Scientist: How does a small binder cover greasy side chains on a helical surface while also satisfying the polar and charged groups among them? Our target is a WXG100 family type VII secretion target from Streptosporangiaceae.

Its sequence is: MPDQLSEWQADMRVIAEAADGIERTLQAVDATCDSSIWAGPAGDRFRDEWAQQRAAIRAALNDVRAQTQEITARVKREEEQRPMGNPSGPRASAY

The starting 64-residue minibinder is: SLRRSPAARKLIRVIIWLVRNAGGFMPPADIDGNRELLEDARESEEDEDVLEGIEEALEILAAL

The two are predicted to dock like this:
Amino acid sequence: MPDQLSEWQADMRVIAEAADGIERTLQAVDATCDSSIWAGPAGDRFRDEWAQQRAAIRAALNDVRAQTQEITARVKREEEQRPMGNPSGPRASAY
Amino acid sequence: SLRRSPAARKLIRVIIWLVRNAGGFMPPADIDGNRELLEDARESEEDEDVLEGIEEALEILAAL
């Protein structure tokens, strides 16, 4: 059914757009709290804490991207194999 | 669907965190998109802590 592949592709576009939006917010925080704008010990503490959160967020985004790539590859393999596996596929011809 | 997937749920948790902690830095063009994602997630989310985070995040976005 082409609906399954189309649904996965639409969902991946939503995920990719959301991840891109998250990156834009990370960049906006980086720009606002740069040491050329906010110097001093309080700014240094904030930047240290932010660096930890930013790293965790980027790790989560990388994990999400890896998961979506793995799912995409699996769905594509299953779509390529359906014509060749048709005699033993999910059709009623199995019974 | 993908929106019920672990990947989508992880993104929603990241969005909640960003809105709560860095929402004022969110580019204005992204506010509506993030709001819609949170509203969609609210309709299918069953974890009460995540739902509470979604509602708080939506209130913050509405104030931006």
């Amino acid at each position: 059914m082409p609906d399954q592949l189309s649904e996965w592709q639409a969902d991946m576009r939503v995920i990719a757009e959301a991840a891109d939006g998250i990156e834009r917010t990370l960049q906006a925080v980086d720009a606002t709290c740069d040491s050329s704008i906010w110097a001093g010990p309080a700014g240094d503490r904030f930047r240290d804490e932010w660096a930890q959160q930013r790293a965790a967020i980027r790790a989560a985004l990388n994990d999400v991207r890896a998961q979506t790539q793995e799912i995409t590859a699996r769905v594509k393999r299953e779509e390529e194999q359906r014509p060749m596996g048709n005699p033993s596929g999910p059709r009623a011809s199995a019974y | 669907s993908l929106r019920r997937s672990p990947a989508a749920r992880k993104l929603i948790r990241v969005i909640i965190w960003l809105v709560r902690n860095a929402g004022g830095f969110m580019p204005p063009a992204d506010i509506d998109g993030n709001r819609e994602l949170l509203e969609d997630a609210r309709e299918s989310e069953e974890d009460e802590d995540v739902l509470e985070g979604i509602e708080e995040a939506l209130e913050i976005l509405a104030a931006l």

Colleague: Every structure and outcome here is computed, with no measured affinity behind it.

Scientist: What does the binder replacement p.Asp30Asn, in helix 2, do?

Colleague: It comes out far behind in the prediction. Asp30 forms a salt bridge with target Arg24, whereas the Asn candidate cannot be placed reliably on the target. The two side chains are similar in size, so the lost charge is the likely cause. Asp stays.

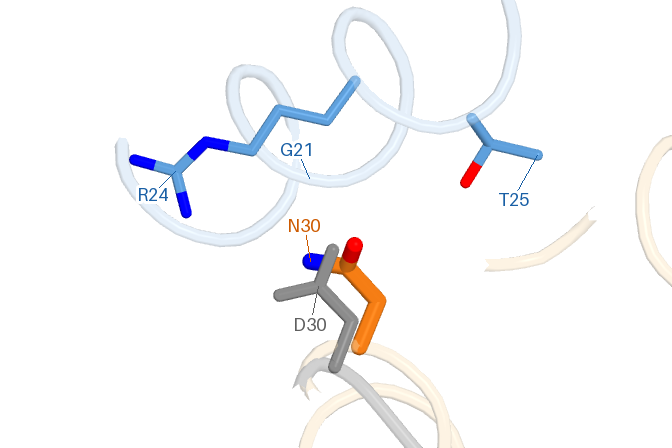
The p.Asp30Asn site, with the old side chain gray, the new one orange, and target Gly21, Arg24 and Thr25 blue. Here and below, any dashes link polar atoms that lie close in one sampled model; the text counts only contacts that most of the models share.

Scientist: And p.Trp17Arg, in helix 1?

Colleague: That is predicted to be helpful, and becomes the best design so far. Trp lies against target Trp50, Gln53 and Ile57; Arg hydrogen-bonds to Gln53 and touches Ala56 and Ile57. Its carbon stem and polar tip may suit this mixed patch. Other contacts shift too, with binder Lys10 trading a salt bridge to target Asp63 for a hydrogen bond to Gln67.

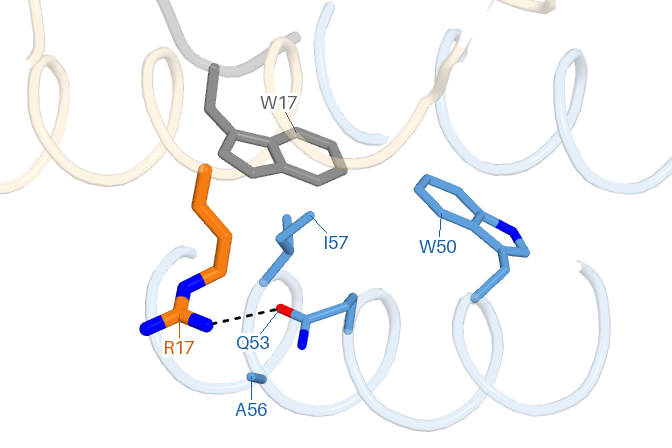
The p.Trp17Arg site with target Trp50, Gln53, Ala56 and Ile57.

Scientist: With Arg17 carried forward, what about p.Lys10Arg in the same helix?

Colleague: The prediction is about level. Arg gives up the hydrogen bond to target Gln67 for a salt bridge with Asp63 and contact with Val64, perhaps an even exchange. Lys is retained.

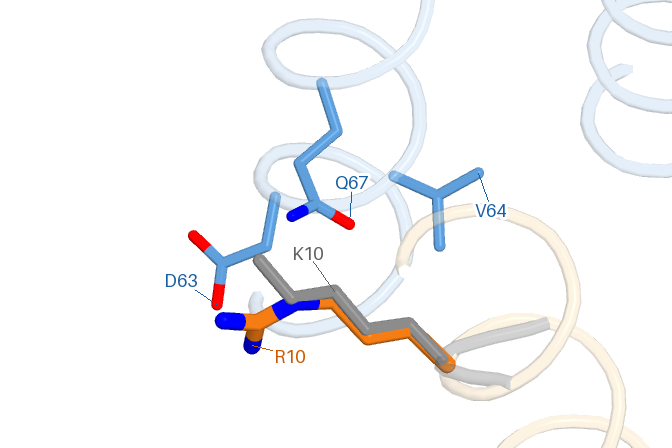
The p.Lys10Arg site with target Asp63, Val64 and Gln67.

Scientist: How does p.Ser1Arg fare, in the opening loop?

Colleague: It is predicted to be harmless, but is not kept. Either residue only grazes target Asp11, and the added charge forms no salt bridge.

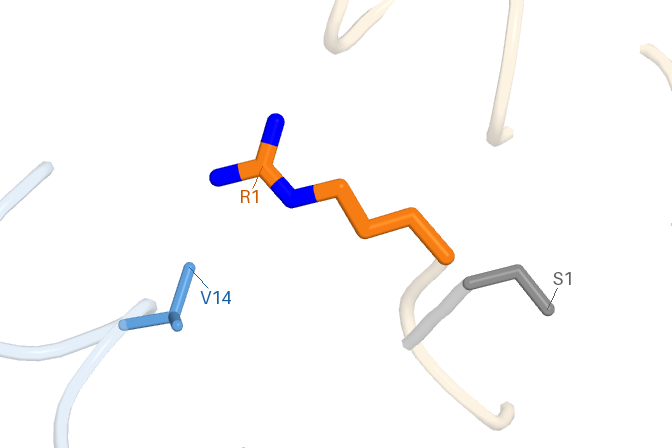
The p.Ser1Arg site with target Val14.

Scientist: What about p.Ala7Gly, early in helix 1?

Colleague: This candidate falls far behind in the prediction. Ala rests against target Ile15 and Gln67, which Gly hardly reaches, and binder Lys10 loses its hydrogen bond. The methyl group probably helps seat the helix, and glycine's flexibility may also loosen it.

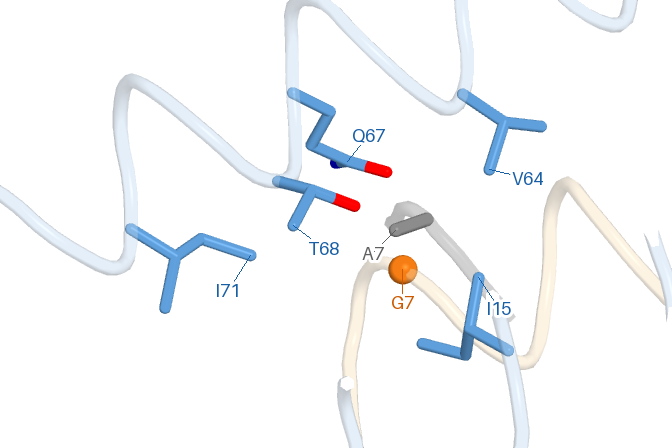
The p.Ala7Gly site with target Ile15, Val64, Gln67, Thr68 and Ile71.

Scientist: And p.Leu11Phe, a turn further along?

Colleague: It is predicted to be very harmful. Leu contacts target Ile15 and Ala18, and Phe adds Ala19, Ile22, Leu61 and Val64. However, binder Ala7, Val14 and Asn21 lose contacts, suggesting that the ring disturbs the fit along the helix.

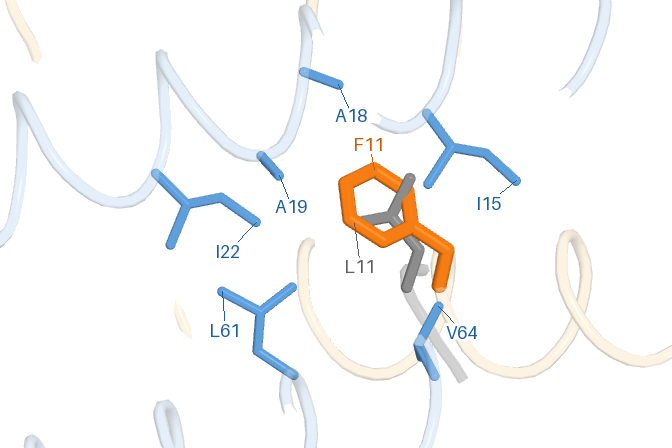
The p.Leu11Phe site with target Ile15, Ala18, Ala19, Ile22, Leu61 and Val64.

Scientist: What does p.Leu11Arg do there?

Colleague: The prediction puts it far behind. The binder sits differently, with Arg against target Trp8 and Met12 and salt-bridged to Asp11. Leucine's nonpolar patch presumably accommodates a charge poorly.

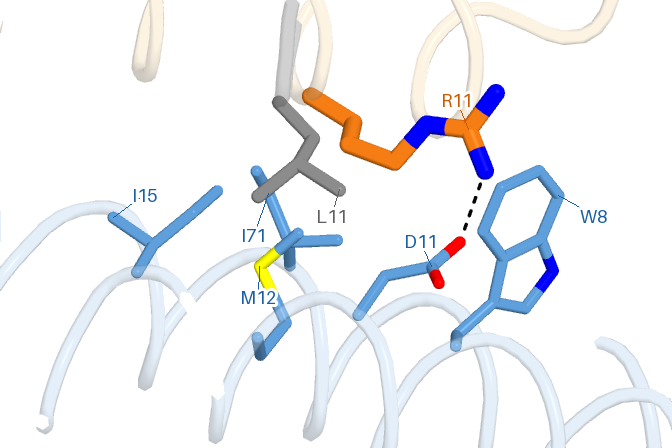
The p.Leu11Arg site, with the old binder laid onto the new pose, and target Trp8, Asp11, Met12, Ile15 and Ile71.

Scientist: How about p.Ala7Arg?

Colleague: It comes out well behind, a large predicted loss. Arg keeps contact with target Gln67 but exchanges Ile15 for Ile71. Binder Lys10, Asn21 and Phe25 lose the same contacts as with Gly7, so both shrinking and enlarging this side chain may unsettle the helix.

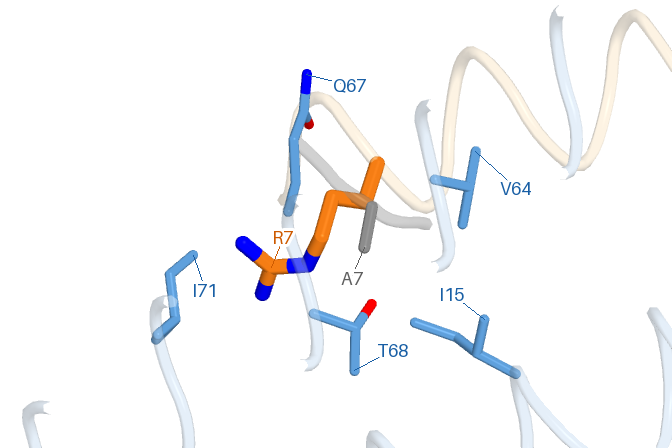
The p.Ala7Arg site with target Ile15, Val64, Gln67, Thr68 and Ile71.

Scientist: What happens with p.Phe25Asn, in the loop after helix 1?

Colleague: It comes out ahead in the prediction and joins Arg17 in the best design so far. Phe touches target Val29, Thr32, Cys33, Trp38 and Phe46. Asn keeps only Val29 and Thr32, but hydrogen-bonds to the latter. That polar pairing may suit the loop better than bulk, though distant changes could contribute: binder Leu2 gains a backbone hydrogen bond to target Asp11, and binder Leu11 reaches target Val64.

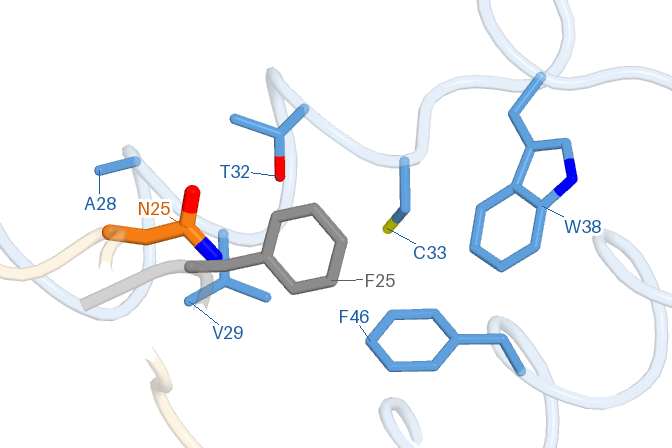
The p.Phe25Asn site with target Ala28, Val29, Thr32, Cys33, Trp38 and Phe46.

Scientist: On that design, what does p.Asp30Leu do?

Colleague: It is predicted to be severely harmful. Asp touches target Gly21 and pairs with Arg24; Leu meets target Ala31 and Thr32 in a different binding arrangement. Leucine cannot form the salt bridge, which may help orient the binder.

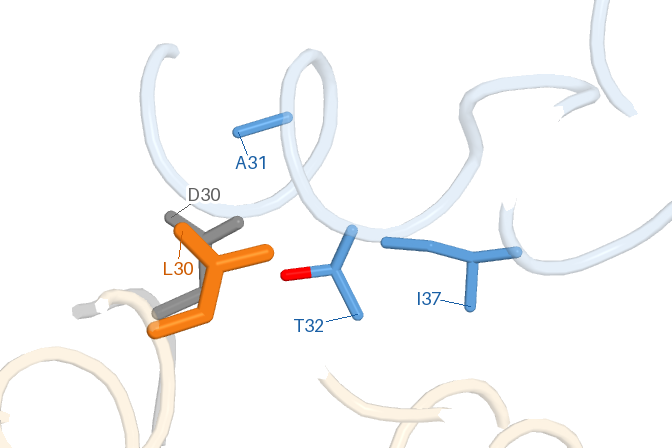
The p.Asp30Leu site, with the old binder laid onto the new pose, and target Ala31, Thr32 and Ile37.

Scientist: And p.Leu18Val, in helix 1?

Colleague: This one is predicted to be harmless. Both side chains nestle against target Ile22, Thr25 and Ile57, so the shorter one apparently suffices. With nothing gained, Leu stays.

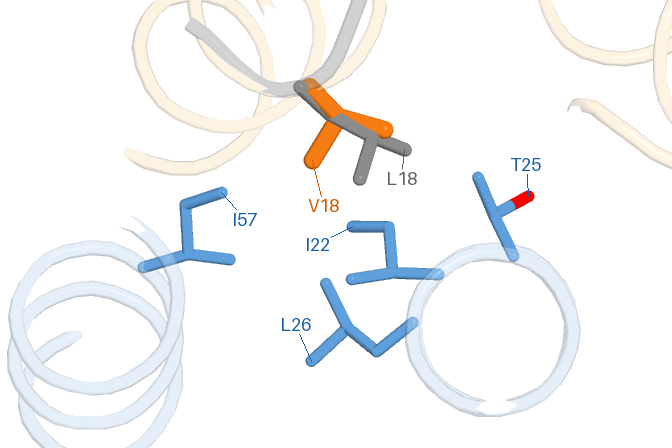
The p.Leu18Val site with target Ile22, Thr25, Leu26 and Ile57.

Scientist: How does p.Asp30Asn fare with Arg17 and Asn25 present?

Colleague: Again it lands far behind in the prediction. Asn still touches target Gly21 but lacks the salt bridge to Arg24, strengthening the inference that charge matters here.

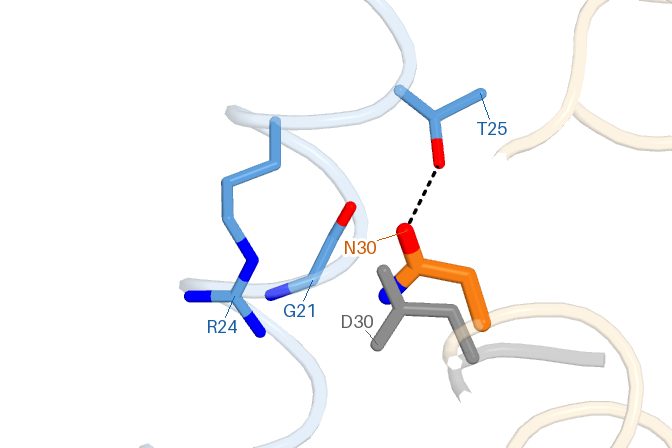
The p.Asp30Asn site with target Gly21, Arg24 and Thr25.

Scientist: And p.Leu11Phe in this setting?

Colleague: It remains very harmful in the prediction. Phe keeps leucine's contacts with target Ile15, Ala18 and Val64 and adds Ala19, Ile22 and Leu61. Nothing is lost elsewhere this time, so the contacts alone do not explain it; a poor shape match is only a guess.

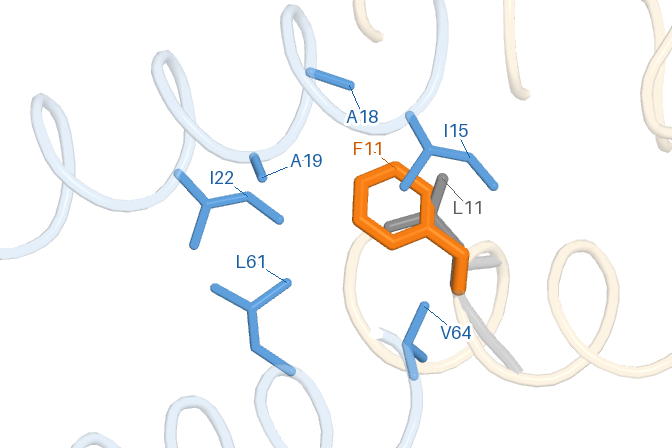
The p.Leu11Phe site with target Ile15, Ala18, Ala19, Ile22, Leu61 and Val64.

Scientist: What about p.Ala8Ile, in helix 1?

Colleague: It comes out about even in the prediction and is not adopted. Ala just brushes target Ile15, while Ile leans on Asp11 and Ile15. Binder Leu2 meanwhile loses its hold on target Asp11 and Val14, possibly cancelling the gain.

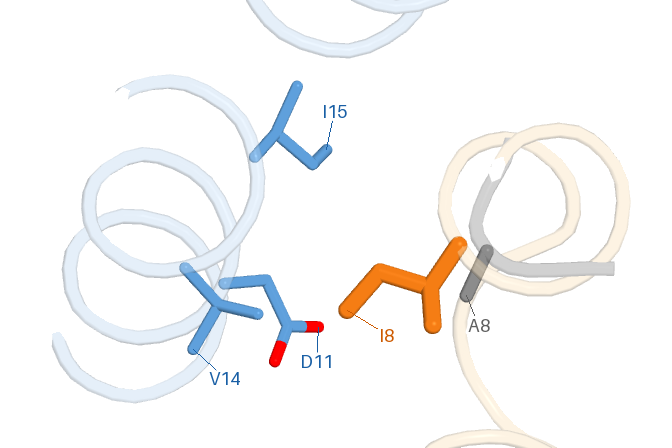
The p.Ala8Ile site with target Asp11, Val14 and Ile15.

Scientist: Next door, what does p.Ala7Tyr do?

Colleague: It is predicted to be harmful. Tyr reaches target Trp8, Ile15 and Ile71 and still touches Gln67, but alanine's backbone hydrogen bond to Gln67 disappears. Binder Leu11 also loses target Val64, consistent with extra bulk displacing the helix.

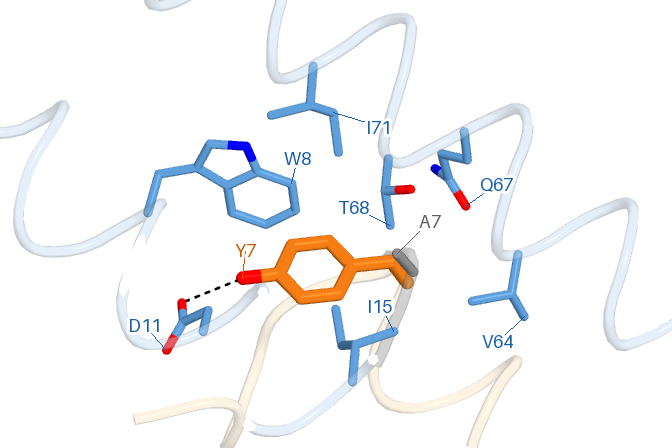
The p.Ala7Tyr site with target residues including Trp8, Ile15, Val64, Gln67 and Ile71.

Scientist: And p.Pro6Asn, at the start of that helix?

Colleague: The predicted effect is neutral, so Pro stays. Pro skims target Gln67 and Ile71; Asn contacts Gln67 and makes a backbone-to-backbone hydrogen bond with target Tyr95. Binder Arg3 gains a salt bridge to target Glu7, but lost backbone hydrogen bonds at binder Leu2 and Ala7 may offset these additions.

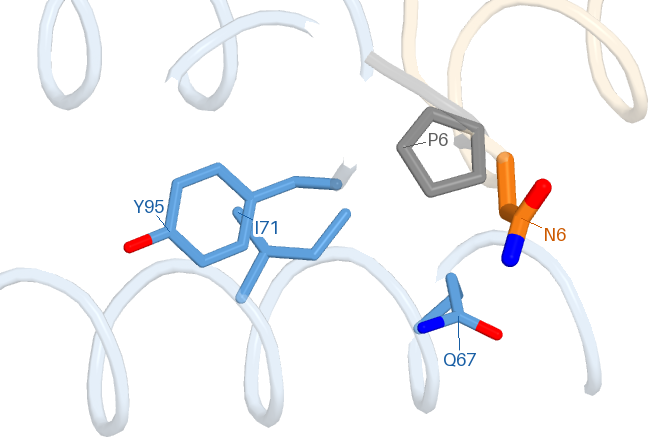
The p.Pro6Asn site with target Gln67, Ile71 and Tyr95.

Scientist: What about p.Asn21Ser, at the helix's other end?

Colleague: It is predicted to be harmless, though it is not carried forward. Ser preserves contact with target Trp50 and Gln53 without asparagine's hydrogen bond to Gln53. That bond seems dispensable, perhaps because binder Arg17 also supplies one.

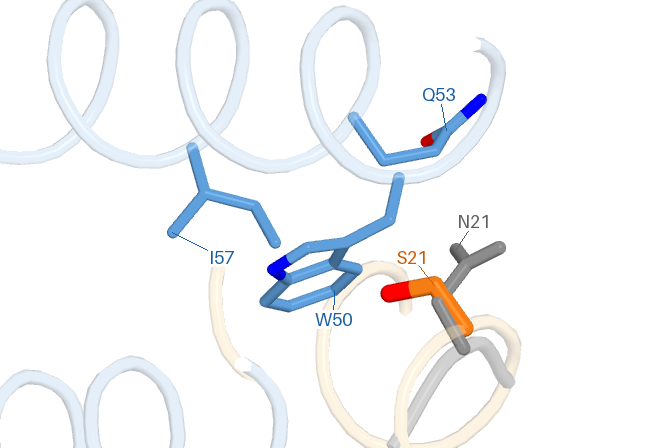
The p.Asn21Ser site with target Trp50, Gln53 and Ile57.

Scientist: Which design is best overall?

Colleague: The one combining p.Trp17Arg and p.Phe25Asn. It comes out far ahead of the start in the prediction, with a confidently modelled interface.

Its sequence is: SLRRSPAARKLIRVIIRLVRNAGGNMPPADIDGNRELLEDARESEEDEDVLEGIEEALEILAAL

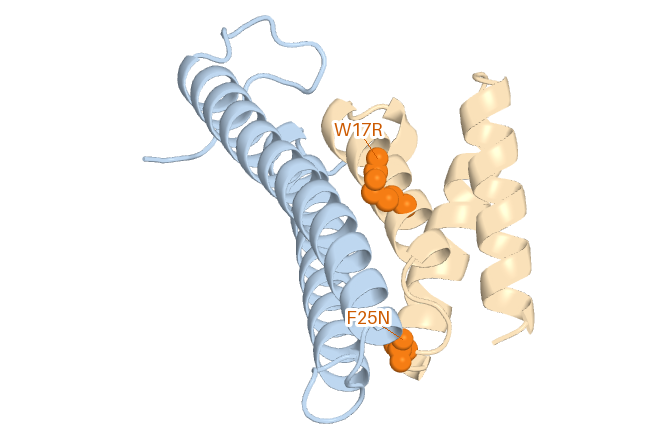
The final complex, with the target pale blue, the binder pale orange, and side chains that differ from the start as orange spheres.

Scientist: So what does this target want from a binder?

Colleague: The predictions favor a helix with a modestly sized nonpolar face: Ala7 against target Gln67, Leu11 against target Ile15, Ala18 and Val64, and Leu or Val at position 18 against target Ile22, Thr25 and Ile57. Binder Leu2, Val14, Met26 and Pro27 also make contact, but no candidate tests them.

Around that face, they favor polar partners: Arg17 for target Gln53, Asn25 for target Thr32, and negatively charged Asp30 for target Arg24. Binder positions 1, 6, 8, 10 and 21 tolerate the replacements tried. The predictions argue against neutralizing Asp30, shrinking or enlarging Ala7, and putting a ring or a positive charge at position 11, even when the new side chain touches more of the target.